# Design review: a minibinder against a LAGLIDADG homing endonuclease

The site on this LAGLIDADG homing endonuclease from Bacillales posed a mixed chemical problem. An exposed strand edge offered backbone groups for hydrogen bonding, while beside it lay a largely nonpolar surface bordered by loops and basic side chains. A binder covering both had to make up for the water it displaced from the polar groups.

Target sequence: MIENEEQTDIFNLAIKKLCKLNNISPRKPRFELIDNLVVINIKNHLKDGVDSDCFFLLNLVYQIIGPLGIKFRQQLMLFPNSRRVASIAVSFKKKDYDTLNRNLREGNIPI

Starting binder, 64 residues: QEYNIYWFLEDGTIISNNGEEYTFKEFKEFFPDNKDMQEFLKMVLRRYIELKRREEEEEEEENQ

Co-folded model of the target and the binder:
């Protein structure tokens, strides 16, 4: 849960609700605030590839932030001395996260 | 041992935590038969291209 000044974190709750509707643990996406960046980290559970829940969640995040033109950074983490994927993450500015939540709360979806 | 971390940049380069730099094409070749990794790379590339196009449209509107 990313702290929003006296406001509900609609995006986090929506992602968790969509996880439940698709039989994905609501704890699989982890939201962190690091140096004014919101980081959504998704642990991979497959030994040989990237699990389908990781793809679902990554695509969901992209579908929401893409139309808003939010600048993001994609990260991939591999286990030491290995090509086995440990996690994938997407990060973007807290400012953009707050704007996203405001638009969701007001029922507006920026172009 | 440290995890190998790769950051995918908007200019189409990938930087590792040990300072190495790759293109998406070079990175894809590290996973030649991995369909999941190839799909992941396609998703990231598509979104960066879409982001760049949106930024160019916004700059054109501002400059009229």

All structures described here were computed, and the binding outcomes were predicted from them rather than measured.

In the starting model, the binder's first strand paired with the target strand running from Gln74 to Leu78. Its second helix lay across target Phe55, Leu58, Tyr62 and Phe72. Each variant was made from the working design, the best one at that point, and compared with it.

## The second helix and the paired strand

According to the prediction, E10D+M43I made the binder far worse at holding the target. Binder Met43, in the second helix, had rested against target Phe55, Leu58, Asn59 and Tyr62, whereas isoleucine reached only Leu58. Binder loop position 10 hardly met the target with either acid. Elsewhere, binder Phe8 lost its contact with target Leu76, and binder Asp36 its hydrogen bond to target Val50. A shorter, branched side chain may have seated the helix poorly, but neither replacement was tested alone. The starting design was kept.

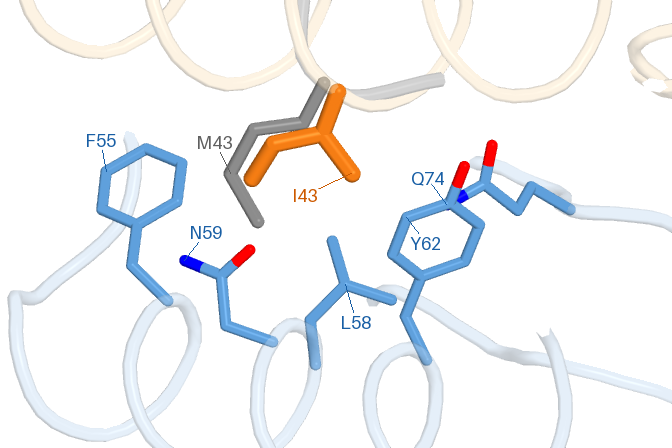
M43I beside target Phe55, Leu58, Asn59 and Tyr62, with the old side chain in gray, the new one in orange and target residues in blue. Dashes in these pictures mark polar contacts in a single prediction; a bond that most other predictions lack is treated as absent in the text.

What N4R did to predicted binding was strengthen it. Binder position 4, in the first strand, made the same backbone hydrogen bond to target Leu78 before and after. Such a bond does not involve the side chain, so the contacts did not explain the gain. This variant became the working design.

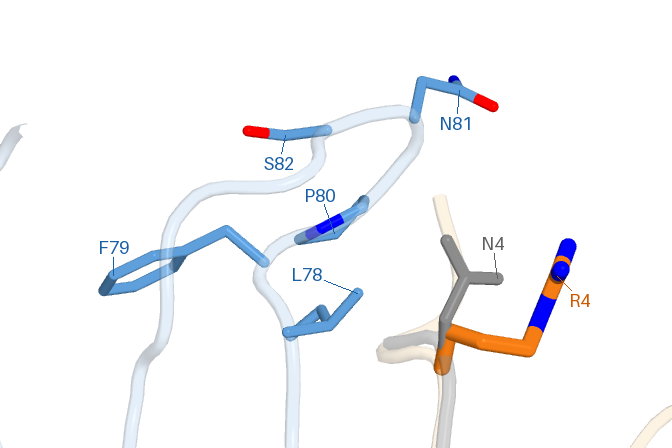
N4R near the target stretch from Leu78 to Ser82.

With W7E, the modelled complex seemed more loosely bound. Binder Trp7, on the same strand, had lain against target Arg73 and Gln75 and hydrogen-bonded to the latter. Glutamate formed a salt bridge with Arg73 and still touched Gln75, but the hydrogen bond went, as did the contacts of binder Asp36 with target Gly49 and Val50. An exposed charge pair was probably poor compensation for the broad indole ring. Trp7 stayed.

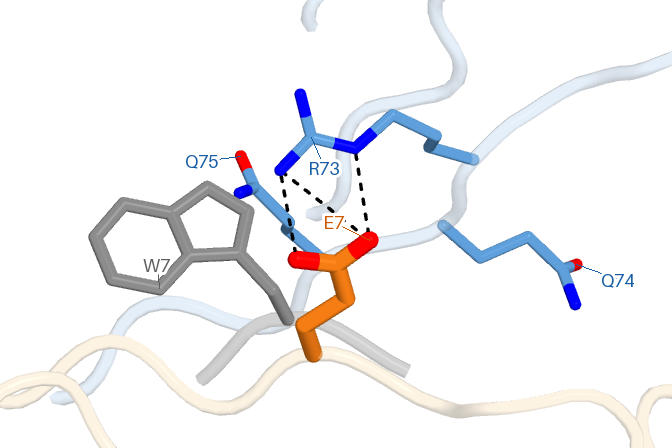
W7E with target Arg73, Gln74 and Gln75.

The binder with E39Q+R47A was a stronger predicted hit than the working design. In the second helix, binder Gln39 touched target Phe55 as glutamate had. Binder Ala47 kept contact with target Tyr62 and Phe72 but gave up arginine's hydrogen bond to target Asn59, and binder Met43 lost contact with Tyr62. Removing charges beside aromatic rings may have lowered the cost of shedding water, though no new contact accounted for the gain and neither replacement could be credited alone. Both were carried forward with N4R.

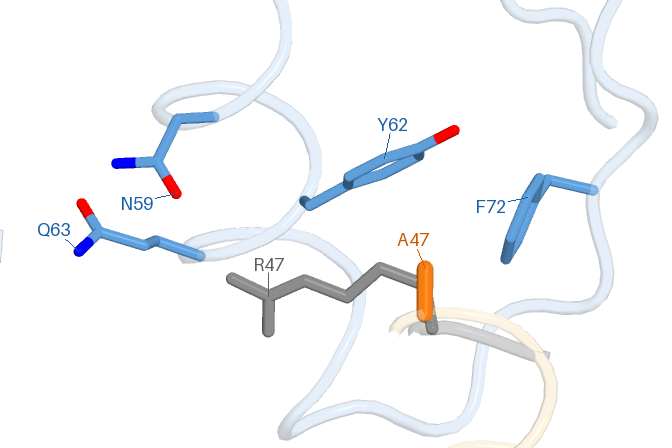
R47A among target Asn59, Tyr62, Gln63 and Phe72.

## The target loops around the site

For the Y3M+R54L variant, predicted binding remained about the same. In the binder's opening loop, Met3 kept tyrosine's contacts with target Met77, Phe79 and Pro80, missing only Ala86. Late in the second helix, binder Leu54 still leaned on target Pro67 but could not hydrogen-bond to its backbone as arginine had. Nonpolar contact seemed largely sufficient at both places. Neither replacement was adopted.

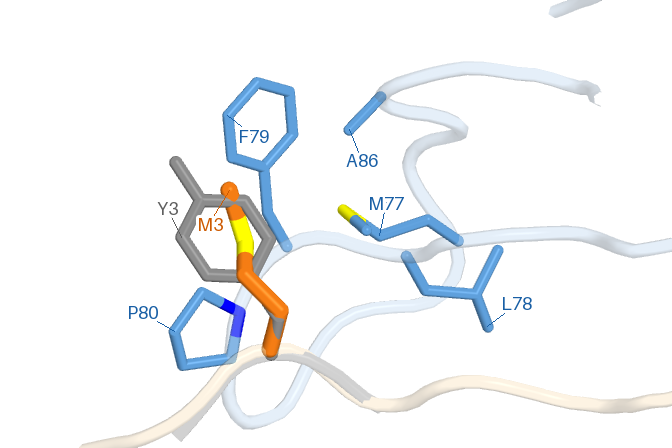
Y3M with target Met77, Phe79, Pro80 and Ala86.

The prediction was that F30I+L51F left the binder no better or worse at holding the target. Binder Phe30, in the first helix, had hydrogen-bonded through its backbone to target Arg83, which isoleucine only grazed. In the second helix, binder Phe51 kept leucine's contacts with target Gly69 and Lys71 and exchanged target Phe72 for Ile70. The salt bridge from binder Glu55 to target Lys71 disappeared, suggesting that these peripheral polar links contributed little. The working design stood.

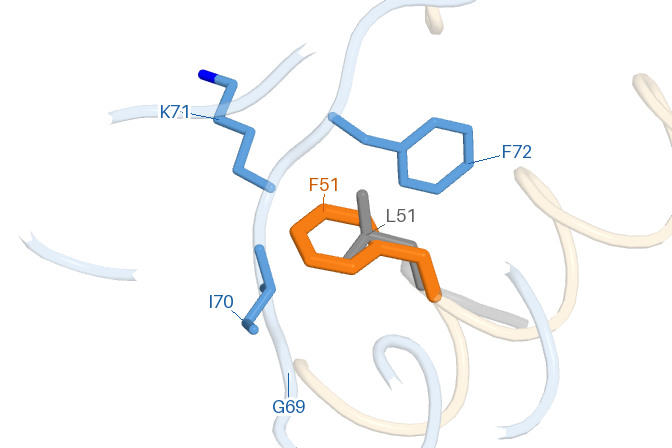
L51F beside target Gly69, Ile70, Lys71 and Phe72.

The computed effect of D36S+M37N was to weaken binding greatly. Early in the second helix, binder Ser36 preserved aspartate's hydrogen bond to the backbone of target Val50 and its contacts with target Val50 and Phe55, but not Gly49. Binder Met37 had rested on target Leu76, whereas asparagine only brushed other residues. Binder Phe31 also changed partners. Putting a polar amide into a nonpolar cluster was a plausible cause, although the serine could have contributed. The pair was dropped.

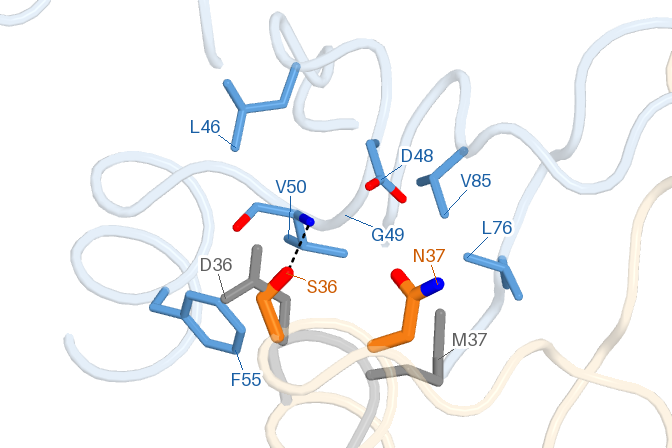
D36S+M37N with target Gly49, Val50, Phe55, Leu76 and Val85.

With E2D+F30N, the predicted complex seemed about as tightly bound as before. Binder loop position 2 only skimmed target Pro80 with either acid. Binder Asn30 retained the hydrogen bond to target Arg83, which came from the binder's backbone and needed no ring. Binder Phe31 lost its contact with target Leu78 at no evident cost. The variant was not retained.

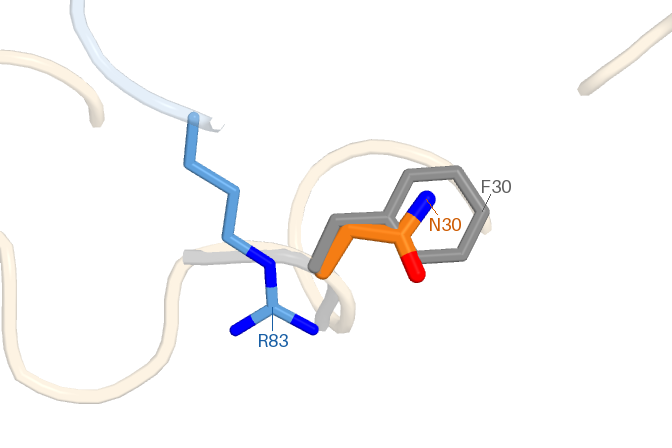
F30N next to target Arg83.

## The target strand and its neighboring loops

The binder with F8N was predicted to be a far weaker hit than the working design. Binder Phe8, in the first strand, had paired with the backbone of target Gln74 while its side chain lay against target Gln74 and Leu76. With asparagine, the binder could not be placed reliably, so no new contacts could be read. Because asparagine can make the same backbone bond, the missing ring was the likelier cause, whether through packing on the target or support for the binder's fold. Phe8 was kept.

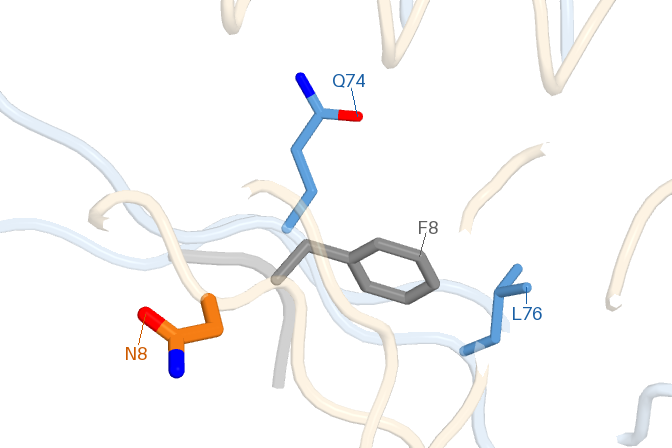
F8N with target Gln74 and Leu76.

For L51F alone, binding was expected to persist essentially unchanged. The binder's new ring again touched target Gly69, Ile70 and Lys71 and gave up leucine's contact with Phe72. The salt bridge from binder Glu55 to target Lys71 was lost again, along with the hydrogen bond from binder Arg54 to target Pro67. This target loop apparently accepted either nonpolar side chain, and Leu51 stayed.

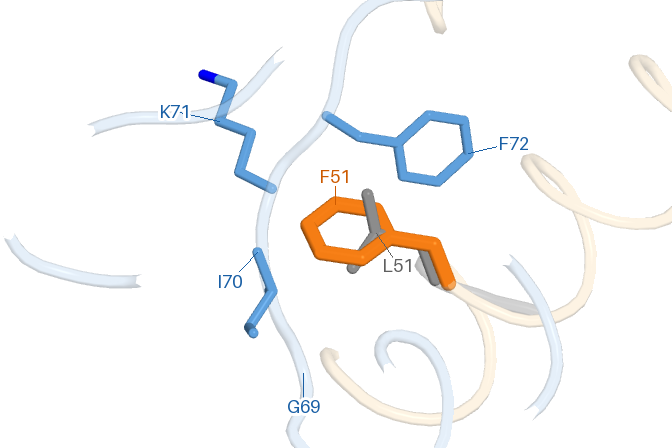
L51F against the target loop from Gly69 to Phe72.

According to the prediction, Y6F+F30L made little difference to the binder's hold on the target. On the first strand, binder Phe6 kept tyrosine's backbone bond to target Leu76 and its packing against Leu78, though it no longer packed against Leu76. Binder Leu30 maintained the backbone bond to target Arg83. With the strand pairing intact, the tyrosine hydroxyl appeared dispensable. Neither replacement went forward.

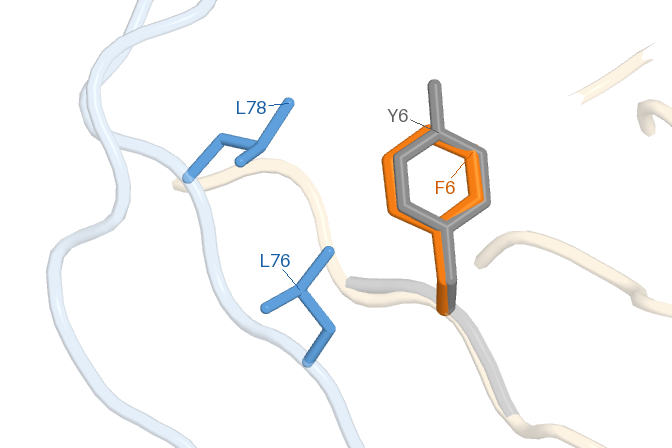
Y6F beside target Leu76 and Leu78.

What Y48V did to modelled binding was weaken it severely. From the second helix, binder Tyr48 had lain against target Phe72 and hydrogen-bonded to the backbone of target Phe72 and Gln74. Valine scarcely reached Gln74, and binder Phe8 lost its contact with target Leu76 amid other rearrangements. Valine was probably too short to span the gap to the target, and its branching near the backbone also suits helices poorly. The variant was set aside.

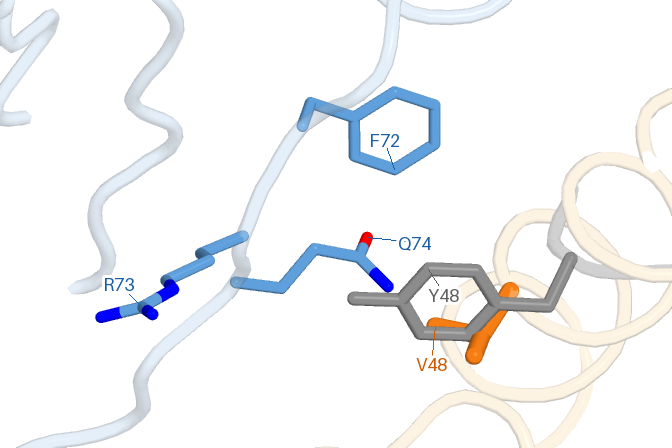
Y48V with target Phe72, Arg73 and Gln74.

## Along the second helix

With E2V+D36V, the computed complex seemed much more loosely bound. Binder position 2 remained at the fringe of target Pro80. Binder Val36 still touched target Gly49, Val50 and Phe55 but lacked aspartate's hydrogen bond to the Val50 backbone. Binder Met37 moved off target Leu76, and binder Ala47 off target Phe72. Losing a polar partner for the target backbone may have unsettled the helix, although D36V was not isolated and that bond had not been enough to rescue D36S+M37N. Both replacements were discarded.

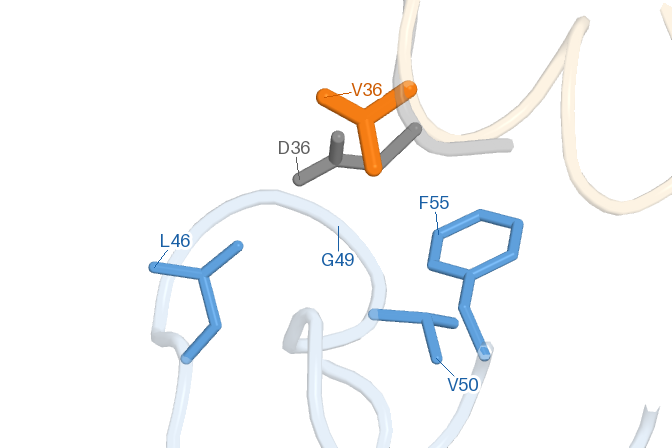
D36V among target Leu46, Gly49, Val50 and Phe55.

The binder with Y48L+R54M was a predicted hit comparable to the working design. Binder Leu48 kept contact with target Phe72, and binder Met54 with target Pro67, while both gave up hydrogen bonds to the target backbone. Set beside Y48V, this suggested that reaching Phe72 with enough nonpolar bulk mattered more than tyrosine's hydrogen bonds. The working design was unchanged.

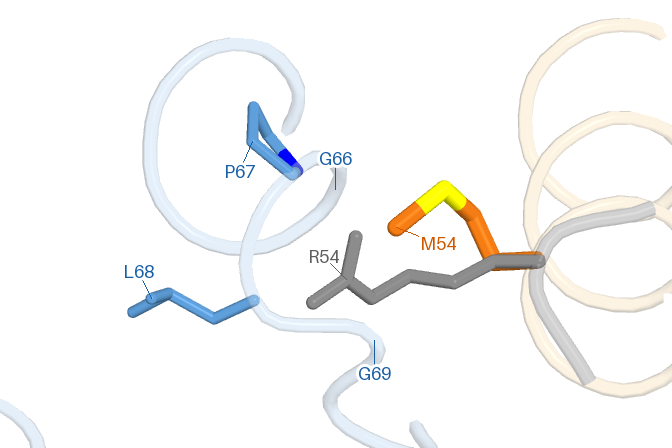
R54M beside target Gly66, Pro67, Leu68 and Gly69.

## The binder's amino terminus and first helix

For the I5V variant, predicted binding stayed at about the same level. Binder Val5, in the first strand, touched target Gln75 and Met77 just as isoleucine had. Both are branched, nonpolar residues well suited to strands, which probably made the exchange neutral. Ile5 was retained.

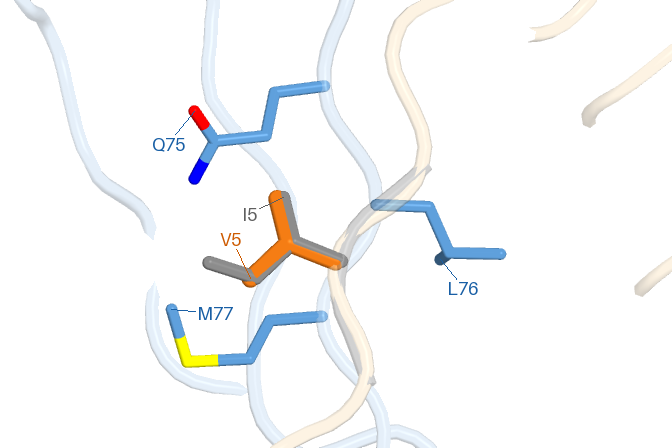
I5V with target Gln75, Leu76 and Met77.

By the prediction, Y3T made the binder worse at holding the target. Binder Tyr3 had stretched from its loop across target Met77, Phe79, Pro80 and Ala86, but threonine reached only Met77. Methionine had covered most of this patch in the neutral Y3M+R54L variant, so the position seemed to need length and nonpolar surface more than an aromatic ring. Tyr3 stayed.

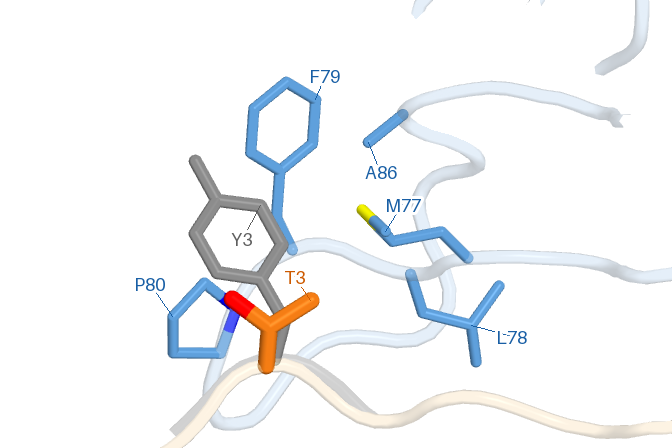
Y3T near target Met77, Phe79, Pro80 and Ala86.

What F30L did to predicted binding was leave it much as it was. Binder Leu30 made only glancing contact with target Arg83, without phenylalanine's backbone hydrogen bond. Variants at this first-helix position had fared alike with or without that bond, suggesting that neither it nor the ring mattered much. The replacement was not adopted.

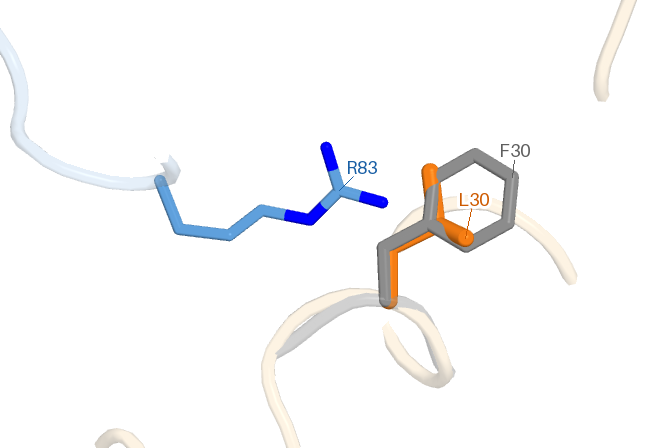
F30L next to target Arg83.

## Where the second helix meets the target strand

With F40N+L51Y, the modelled complex seemed far more loosely bound. Binder Phe40, in the second helix, had nestled among target Phe55, Leu58, Gln74, Leu76 and Ile88, and asparagine retained only Phe55. The binder shifted on the target, and its Tyr51 found no stable contact in place of leucine's with target Gly69, Lys71 and Phe72. Since position 51 had tolerated phenylalanine, the emptied nonpolar pocket was the likelier cause, though a role for tyrosine could not be excluded. The pair was dropped.

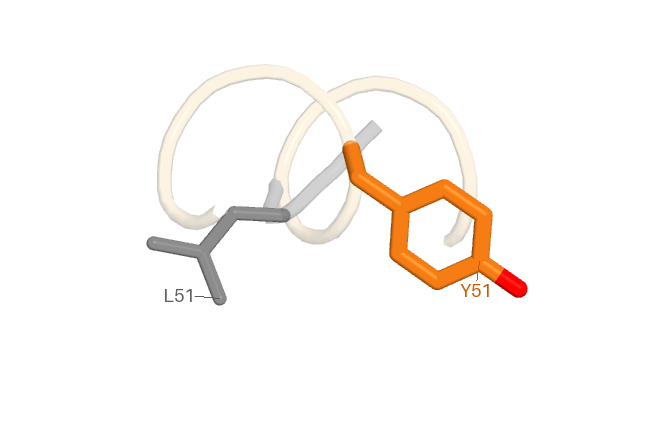
L51Y, with the old binder laid onto the new pose and no target residue close enough to be drawn.

The binder with F8H+M37V was a much weaker predicted hit than the working design. Binder Phe8 and Met37 had converged on target Leu76 from strand and helix, with Phe8 also engaging target Gln74. The variant yielded no dependable bound arrangement. A more polar ring and a shorter helix side chain may have disrupted that shared packing, consistent with the earlier variants at both positions, but their effects could not be separated. Neither was kept.

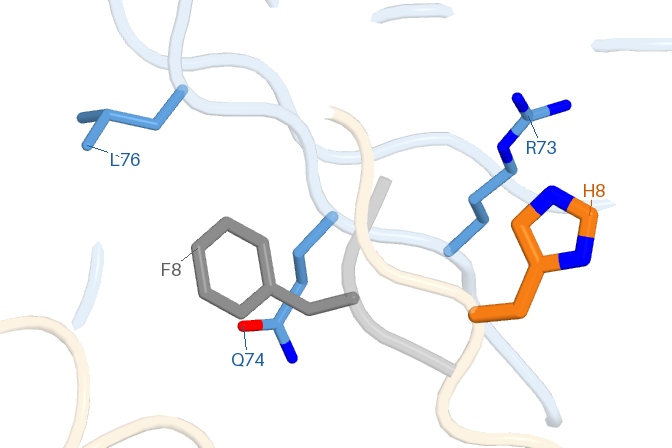
F8H with target Arg73, Gln74 and Leu76.

## The interface as a whole

The best design was N4R+E39Q+R47A. It was predicted to bind far better than the starting binder, and its interface was modelled with confidence.

Final sequence: QEYRIYWFLEDGTIISNNGEEYTFKEFKEFFPDNKDMQQFLKMVLRAYIELKRREEEEEEEENQ

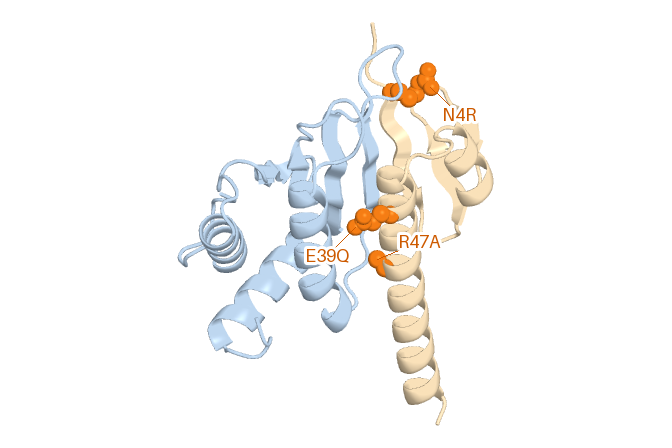
The whole final complex, with the target in pale blue, the binder in pale orange and the side chains of N4R+E39Q+R47A as orange spheres.

The predictions favored a binder strand paired with target Gln74 to Leu78, backed by nonpolar packing around target Leu76. Single replacements supported keeping binder Phe8 and Trp7, a long side chain at position 3, and enough bulk at position 48 to reach target Phe72. Paired replacements pointed, less directly, to binder Met37, Phe40 and Met43 for packing, and to Asp36 for bonding to the target backbone.

The modelled gains came with arginine at binder position 4 and with uncharged glutamine and alanine together at 39 and 47. Binder positions 5, 6, 30, 51 and 54 accepted some variation, and peripheral salt bridges and hydrogen bonds appeared to add little. Above all, the predictions argued against putting short or polar side chains where the binder's large ones covered the target's nonpolar surface.